How does a small protein take hold of a surface that is part oily and part charged? The helices at this site carry leucine, isoleucine and aromatic side chains among acids, bases and amides. A binder has to cover the oily patches without stranding a polar group away from water. Our target is an Hpt domain-containing protein from Thermodesulfobacteriota, and our binder is a nanobody. Every structure and every verdict on binding here comes from computation, with nothing measured.

The target: MDDTSALPLERPDIILDLDRLKKNCNNKLDIVVELLNHLQQKSGPKWIAAIEQGINSNNSEEVREVCHGMKGASATIFAWRISNLALEFEYLARDSAIQELSSRMPELTKLFNELSEWVKHQPELT

The starting nanobody: QVQLVESGGGLVQAGGSLRLSCAASGSSIYYHMNGWYRQAPGKQRELVAAILFDGFSVYADSVKGRFTLSRDNAKNTVYLQMNSLKPEDTAVYYCNVISGTDYWGQGTQVTVSS

The predicted pose of the binder on its target:
Amino acid sequence: MDDTSALPLERPDIILDLDRLKKNCNNKLDIVVELLNHLQQKSGPKWIAAIEQGINSNNSEEVREVCHGMKGASATIFAWRISNLALEFEYLARDSAIQELSSRMPELTKLFNELSEWVKHQPELT
Amino acid sequence: QVQLVESGGGLVQAGGSLRLSCAASGSSIYYHMNGWYRQAPGKQRELVAAILFDGFSVYADSVKGRFTLSRDNAKNTVYLQMNSLKPEDTAVYYCNVISGTDYWGQGTQVTVSS
């Protein structure tokens, strides 16, 4: 039995654990780039739009469900800062804190922008 | 707590097909799916294919066009359809899920004879 099969994931406060993502992709940088492009160009815009729609319709359970998915998907590729904010937003939505969610949406947009700029400055990914 | 069980491995002739299953219990895998990895003797575990919660899939170049991931959320199961198998596909295949913790199955042996 592999002793890591049940260990909790650490949730570091970093934009992306690129070393771990690369290791899990066997250092195949084209796959790493595919995953990061999908996160930034497809998943991110969809999540932001879905959360905004849930806020505008005062549907905190819908927001919670989107944030739960964002948390997991981002963690799967080690985009930790986005995953950590998703966890915070999930708790806010669980508590029906729609006004606080609305006021904090710029943090999410900023994180996706930060990830995009961070990736552009990684020589091995460009 | 998630438990993962891989199945569907076996011995097959080159050019043949196998379908691997990764059945999860304990919690839903819908939001936290990662993918399939394989490890041949004396080699490092390598990514075969991964699927994101929205269905986006990536594949190692060595299996592109031959292997297909799919997911059945109602059965809490991920499948790897492996076609046109080659001897170099011989390995133990593992599924992996991240769901608050990093879960791995026990593995299923695939052996492709020439």

Residues are numbered sequentially along each chain, without an antibody numbering scheme. Each step alters the binder and is compared with the current lead, which at first is the starting design.

Which direction does predicted binding move with Tyr31→Asn in CDR1? Downward. The tyrosine lies against the target's His68 and Gly69 and hydrogen-bonds to its Glu65. Asparagine only brushes target Thr76, and a salt bridge from binder Asp102 to target Arg20 also disappears. The short amide probably cannot replace the ring's reach and surface.

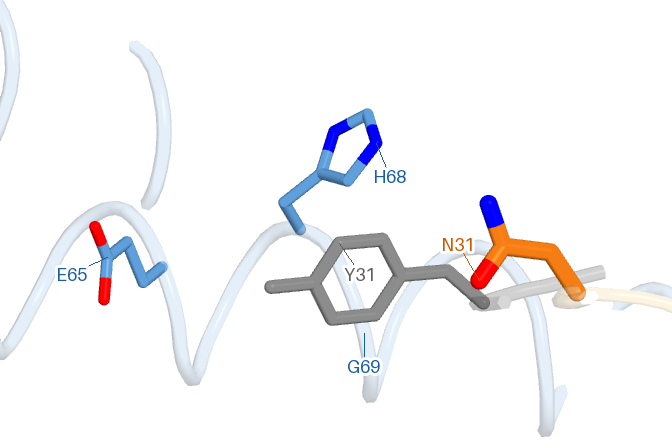
Tyr31→Asn beside target Glu65, His68 and Gly69, with the old side chain gray, the new one orange and the target's residues blue. Each close-up shows one of several predicted models, with close polar atoms joined by dashes; only those that persist from model to model count as bonds in the text.

Does Asp102→Gln, in CDR3, affect how the binder is predicted to bind? It doesn't appear to. Neutral glutamine gives up the salt bridge to target Arg20 and only grazes Asn24, while binder Leu52 loses contact with target His38. The bridge seems to be worth little, as is common for charge pairs exposed to water. We keep the starting design.

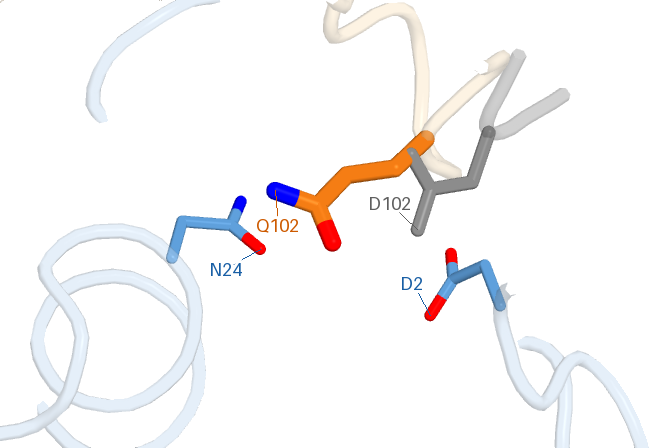
Asp102→Gln near target Asp2 and Asn24, with the old binder laid onto the new pose.

Does Tyr31→Lys weaken predicted binding? Yes, it does. Lysine makes only glancing contact with the target's His68, Gly72 and Thr76, and the binder settles differently. Its framework gains contacts with target Asn26 and Lys28, but its Ile98 leaves Thr76 and Phe78, and the Arg20 bridge breaks. A short replacement and a long one have both fallen short, which suggests that the flat ring matters.

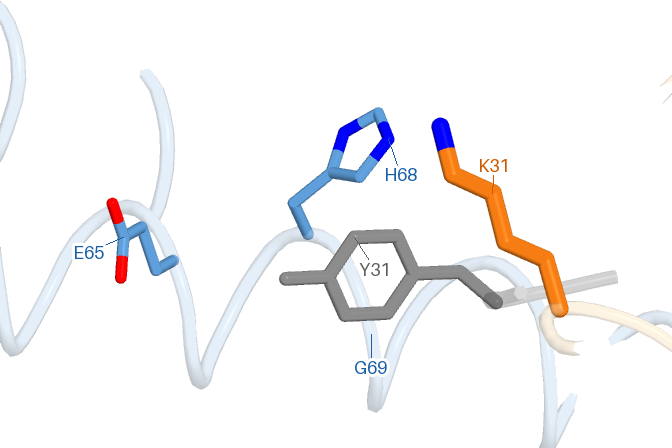
Tyr31→Lys with target Glu65, His68 and Gly69.

Should the Val58→Lys variant, in CDR2, be expected to bind worse than the current lead? Yes, far worse. Valine nestles against the target's Ile31, Glu34 and Leu35. With lysine, the model finds no reliable placement for the binder, so we have no new contacts to read. Nearby Glu34 might seem to invite a positive charge, but a long, charged chain probably fits badly in this close, largely oily spot.

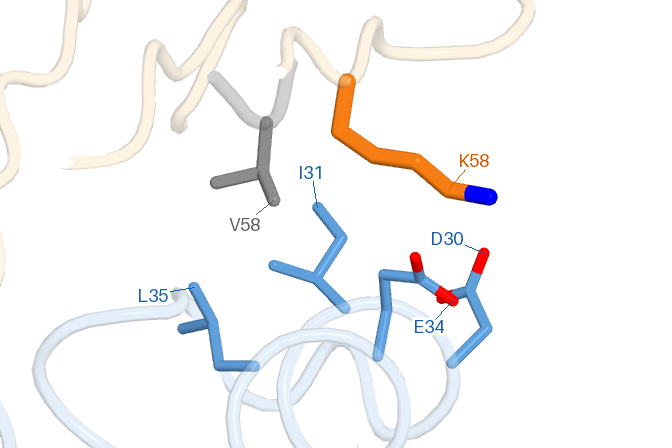
Val58→Lys with target Asp30, Ile31, Glu34 and Leu35.

Would Leu52→Val, also in CDR2, hurt the binder's modelled grip? Yes, it would weaken it. Leucine rests on the target's Leu35 and His38, whereas valine scarcely reaches Leu35. Binder Ile98 also loses target Phe78. Valine is just as nonpolar in kind, but it is shorter and branches next to the backbone, so reach is the likely problem.

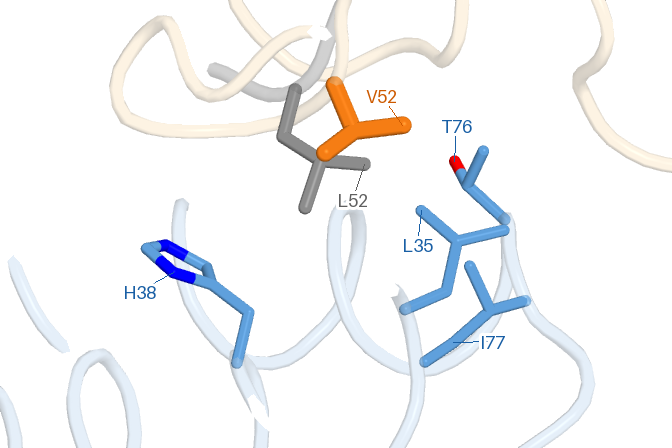
Leu52→Val with target Leu35, His38, Thr76 and Ile77.

Is predicted binding lower or higher after Met33→Ala in CDR1? Higher, and this becomes the current lead. Methionine hardly meets target Thr76, but alanine sits against it and forms a backbone hydrogen bond. Removing bulk may let the surfaces approach more closely.

The binder repositions as well. Its Glu46 forms a salt bridge with target Lys28, its Ala60 meets that same lysine, and its Ile98 trades Thr76 and Phe78 for a backbone hydrogen bond to Asn24. The Arg20 bridge is lost, again suggesting that it is dispensable.

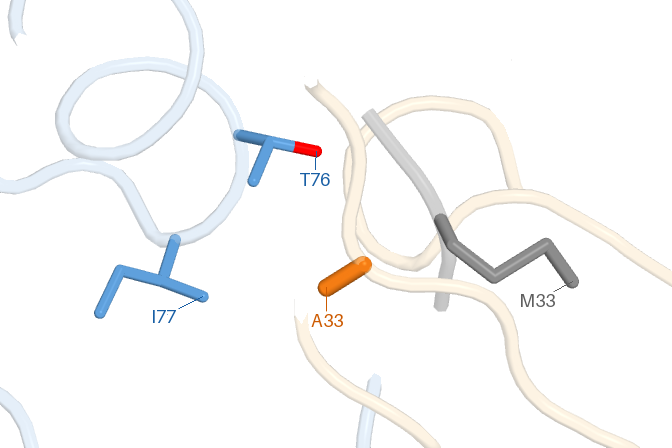
Met33→Ala beside target Thr76 and Ile77, with the old binder laid onto the new pose.

Which way does predicted binding go with Asp54→Glu in CDR2? Sharply downward. Aspartate lies against target His38 and hydrogen-bonds to it, while the glutamate variant yields no trustworthy complex. The charge is the same and the chain is only one carbon longer, so we can infer that the exact placement of the carboxylate matters.

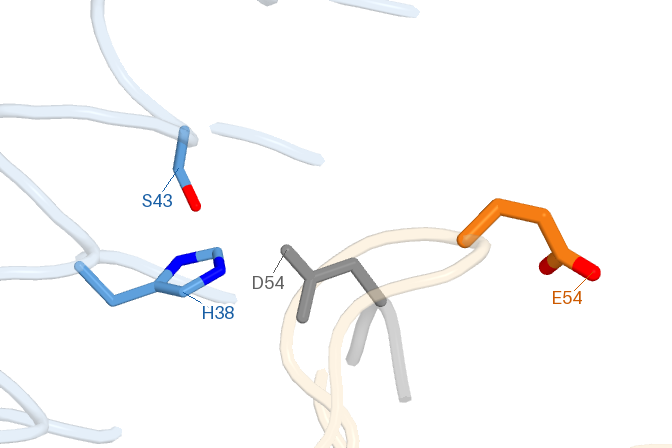
Asp54→Glu with target His38 and Ser43.

Can you tell whether Ser27→Leu, in CDR1, affects the modelled binding? It seems to: binding weakens. The binder's serine hydrogen-bonds to Ser5 near the target's N-terminus. Leucine has no hydroxyl to offer and finds no lasting contact. A small polar group appears better suited to this acidic, polar stretch.

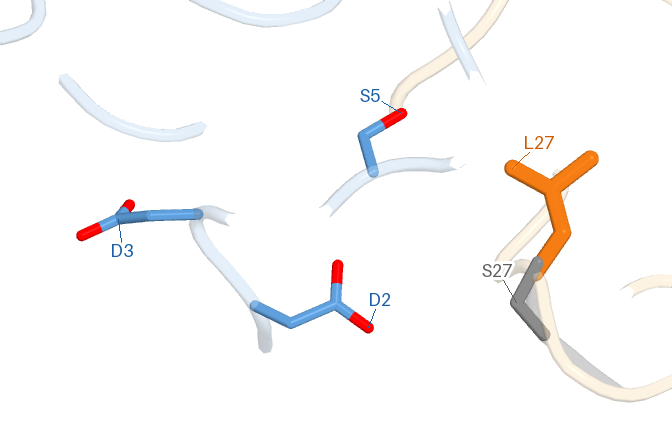
Ser27→Leu with target Asp2, Asp3 and Ser5.

Does Asp102→Pro weaken predicted binding? Yes, severely. In the current lead this aspartate only skims target Arg20, yet with proline the binder can no longer be placed with confidence. So slight a contact cannot explain the drop, especially as glutamine was tolerated. Proline restricts the backbone and removes its amide hydrogen, so it may distort CDR3.

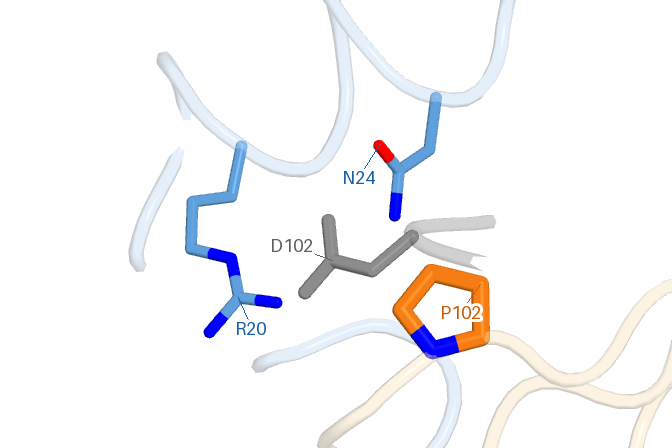
Asp102→Pro near target Arg20 and Asn24, with the variant laid onto the earlier design's pose.

Would you expect the Phe56→Tyr variant, in CDR2, to bind worse than the current lead? No, it is predicted to bind about the same. Either ring lies against target His38, and tyrosine adds a hydrogen bond to Glu34. That bond may merely repay the cost of taking both groups away from water. Phenylalanine stays.

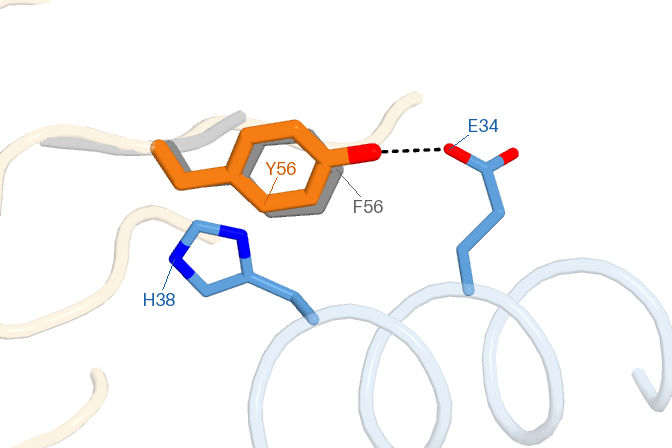
Phe56→Tyr with target Glu34 and His38.

Would Ile98→Ser, in CDR3, loosen the predicted grip? Yes, it would. The backbone hydrogen bond at this position switches from target Asn24 to Thr76 as the binder moves. Binder Phe53 and Phe56 gain contacts with Gly69 and Glu34 respectively, but both links to target Lys28 go, as does Leu52's contact with His38. Isoleucine's bulk may help hold the loop, and with it the whole binder, in position.

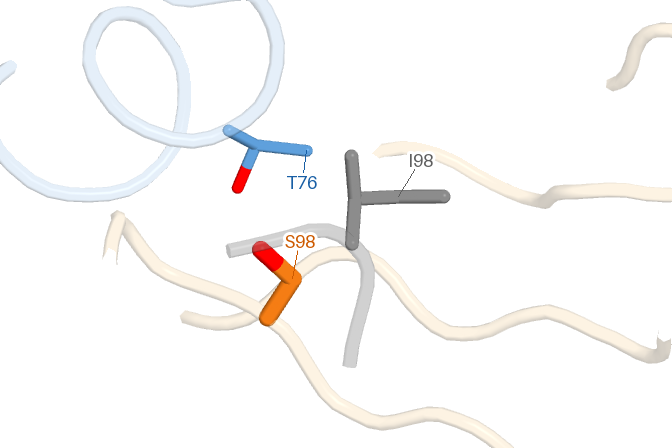
Ile98→Ser beside target Thr76, with the old binder laid onto the new pose.

Is computed binding lower or higher after Phe53→Ser, Asp54→His, Phe56→Tyr and Tyr59→Phe, made together in CDR2? Much lower. Phe53 lies against the target's Trp47 and Ala73, which serine only brushes. His54 abandons target His38 to lean on Trp47 and hydrogen-bond to it. Tyr56 again bonds to Glu34, while Phe59 loses a faint touch on target Ile31, and binder Val58 lets go of that residue too.

Tyr56 was harmless alone. The lost ring at 53 and the lost aspartate at 54 are plausible causes, but this step cannot separate them.

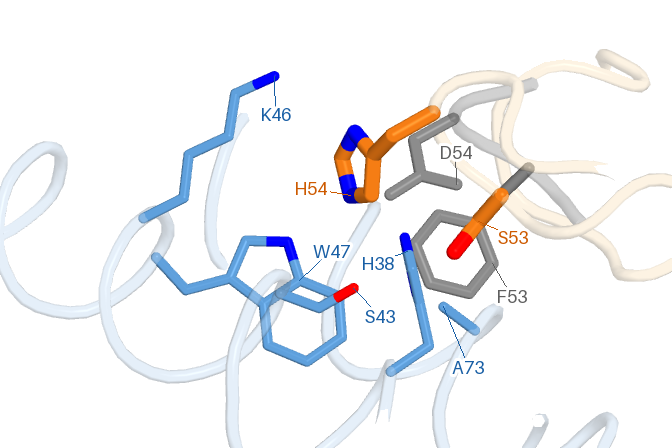
Phe53→Ser and Asp54→His with target His38, Ser43, Lys46, Trp47 and Ala73.

Which direction does predicted binding move with Val58→Ala? Upward, and we carry the change forward. Alanine still touches the target's Ile31 and Glu34 but gives up Leu35. Its neighbours fill in: binder Ala50 reaches Leu35, and Phe56 reaches both Glu34 and Leu35, though Ala60 leaves target Lys28. Taken with the lysine result, this suggests a tight spot where a small residue lets CDR2 settle against the helix.

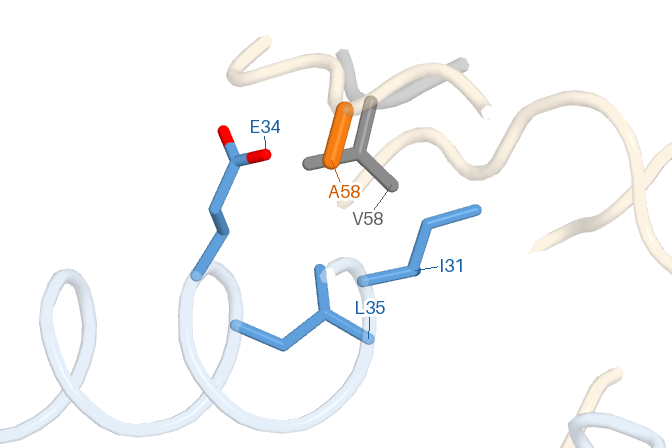
Val58→Ala with target Ile31, Glu34 and Leu35.

Does Phe53→His make a difference to predicted binding? It seems to: binding improves, and this variant is now the current lead. Histidine keeps phenylalanine's contacts with the target's Trp47 and Ala73. Elsewhere, binder Ile98 leaves target Cys25 and binder Thr101 loses a hydrogen bond to Asn24, so the contacts do not explain the gain. Perhaps a smaller, more polar ring suits this place while still offering the flat face that serine lacked.

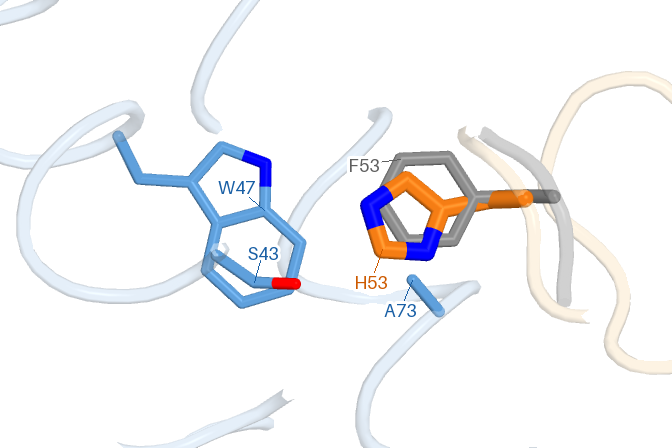
Phe53→His with target Ser43, Trp47 and Ala73.

Does Asp102→Gly weaken the modelled binding? No, it looks unaffected, and aspartate stays. By now neither residue keeps any regular contact with the target. With both glutamine and glycine tolerated, the trouble with proline looks all the more like a matter of backbone shape.

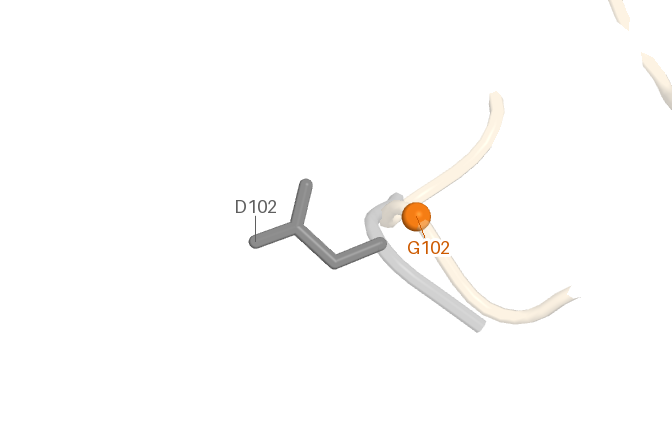
Asp102→Gly, with no target residue close enough to be drawn.

Should a variant combining His32→Asp and Asn34→Ile in CDR1, Leu52→Met in CDR2 and Ser99→Arg in CDR3 bind worse than the current lead? No, it is predicted to bind better, and all four changes go forward. Asp32 only grazes target Thr76, where histidine made real contact, and position 34 stays clear of the target in either form. Met52 preserves leucine's contacts with Leu35 and His38.

Arg99 retains serine's backbone-to-backbone bond with target Thr76 and its contacts with Thr76 and Phe78. It drops a hydrogen bond to Ala6, but gains backbone hydrogen bonds involving Arg20 and Asn24 and extends to Trp80. Binder Ile98 regains target Cys25, while binder Arg45 loses its bond to Asn26. Arginine's long stem and polar tip suit such mixed surroundings, but no single change can be given the credit.

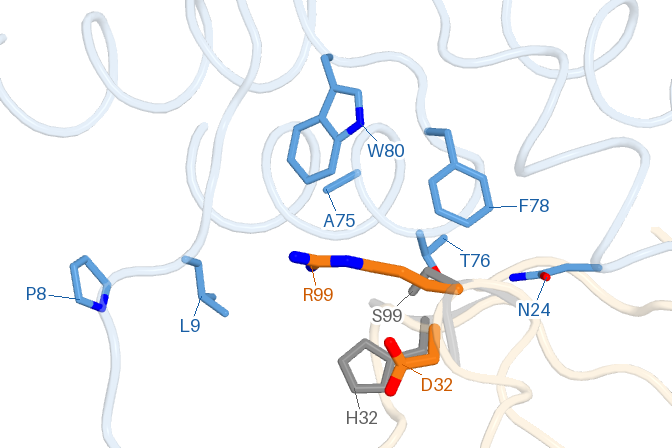
Ser99→Arg and His32→Asp with target residues including Asn24, Thr76, Phe78 and Trp80.

Would Asp32→Lys hurt the binder's hold on the target? No, predicted binding holds steady, and we keep aspartate. Both side chains make only passing contact with target Thr76. Since reversing the charge does so little, charge at this position probably matters little to the interface.

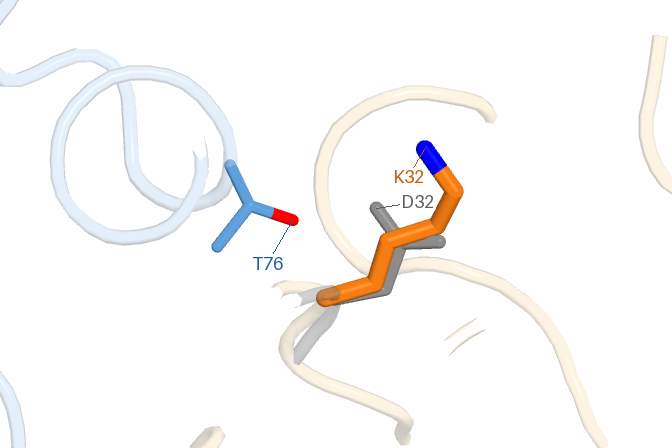
Asp32→Lys beside target Thr76.

Is predicted binding lower or higher after Met52→Ile, Ala58→Trp, Arg99→Phe and Gly100→Leu together? Far lower. Ile52 keeps target His38 but loses Leu35. Trp58 spreads beyond Ile31 and Glu34 to Lys28 and Asp30, hydrogen-bonding to the latter. Phe99 covers more of the target, including Ala6, Leu7 and Pro8, but of arginine's backbone bonds it keeps only the one to Asn24. Leu100, like glycine, hardly reaches Asn24.

Binder Leu47 and Ile98 gain contacts, yet the Glu46 salt bridge goes, Ala50 leaves target Leu35 and His53 leaves target Trp47. The larger side chains may prop the surfaces apart, although we cannot single one out. Touching more residues need not mean fitting better.

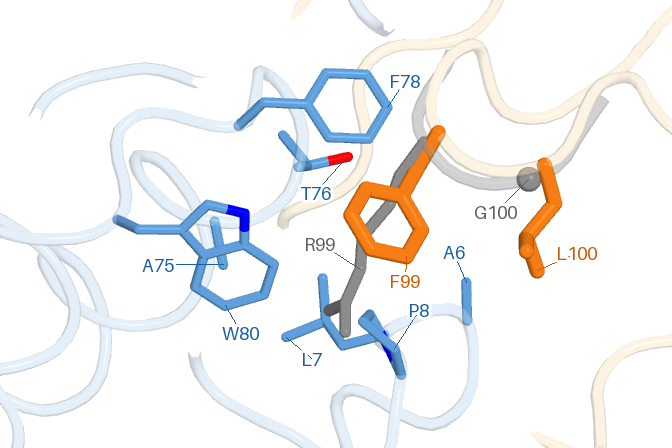
Arg99→Phe and Gly100→Leu with target Ala6, Leu7, Pro8, Ala75, Thr76, Phe78 and Trp80.

Where does predicted binding go with Tyr59→Asn in CDR2? Nowhere; it stays flat, and tyrosine stays too. Both residues just skim the target's Asp30, Ile31 and Glu34. Unlike the ring at 31, this one appears to contribute little.

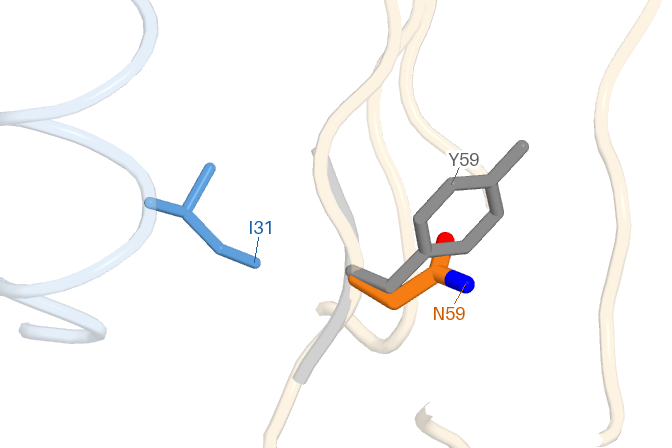
Tyr59→Asn beside target Ile31.

The best design overall therefore carries His32→Asp, Met33→Ala, Asn34→Ile, Leu52→Met, Phe53→His, Val58→Ala and Ser99→Arg. Its interface is modelled with confidence, and it is predicted to bind far better than the starting nanobody.

Its sequence: QVQLVESGGGLVQAGGSLRLSCAASGSSIYYDAIGWYRQAPGKQRELVAAIMHDGFSAYADSVKGRFTLSRDNAKNTVYLQMNSLKPEDTAVYYCNVIRGTDYWGQGTQVTVSS

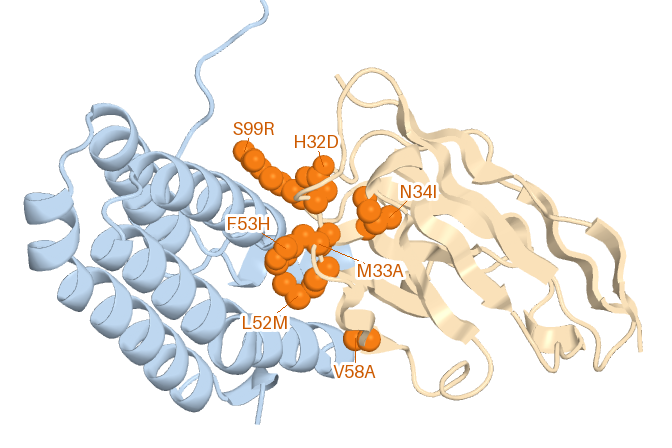
The whole final complex, with the target pale blue, the binder pale orange and the side chains that differ from the start as orange spheres.

So what does this target want from a binder? Along the helix bearing its Ile31, Glu34, Leu35 and His38, the predictions favor a closely fitted CDR2: a small residue at 58, leucine or methionine at 52, aspartate at 54 and an aromatic ring at 56. They favor rings at binder position 31, against target His68 and Gly69, and at 53, against Trp47 and Ala73, where histidine does best of those tried.

Near target Thr76, they favor alanine at binder position 33. In CDR3, Ile98 bonds to target Asn24 and Arg99 reaches from there to Phe78 and Trp80, though arginine was only tested in company. Ser27 is worth keeping, and the framework contributes through Tyr37, Glu46 and Leu47 around the target's Cys25, Asn26 and Lys28. Binder positions 32, 59 and 102 allow some freedom.

The predictions argue against a long charged chain at 58 and probably bulk of any kind there, against lengthening the acid at 54, against shrinking 52 or 98, against losing the ring at 31, and against proline at 102. Above all, they favor side chains sized to let the surfaces meet closely.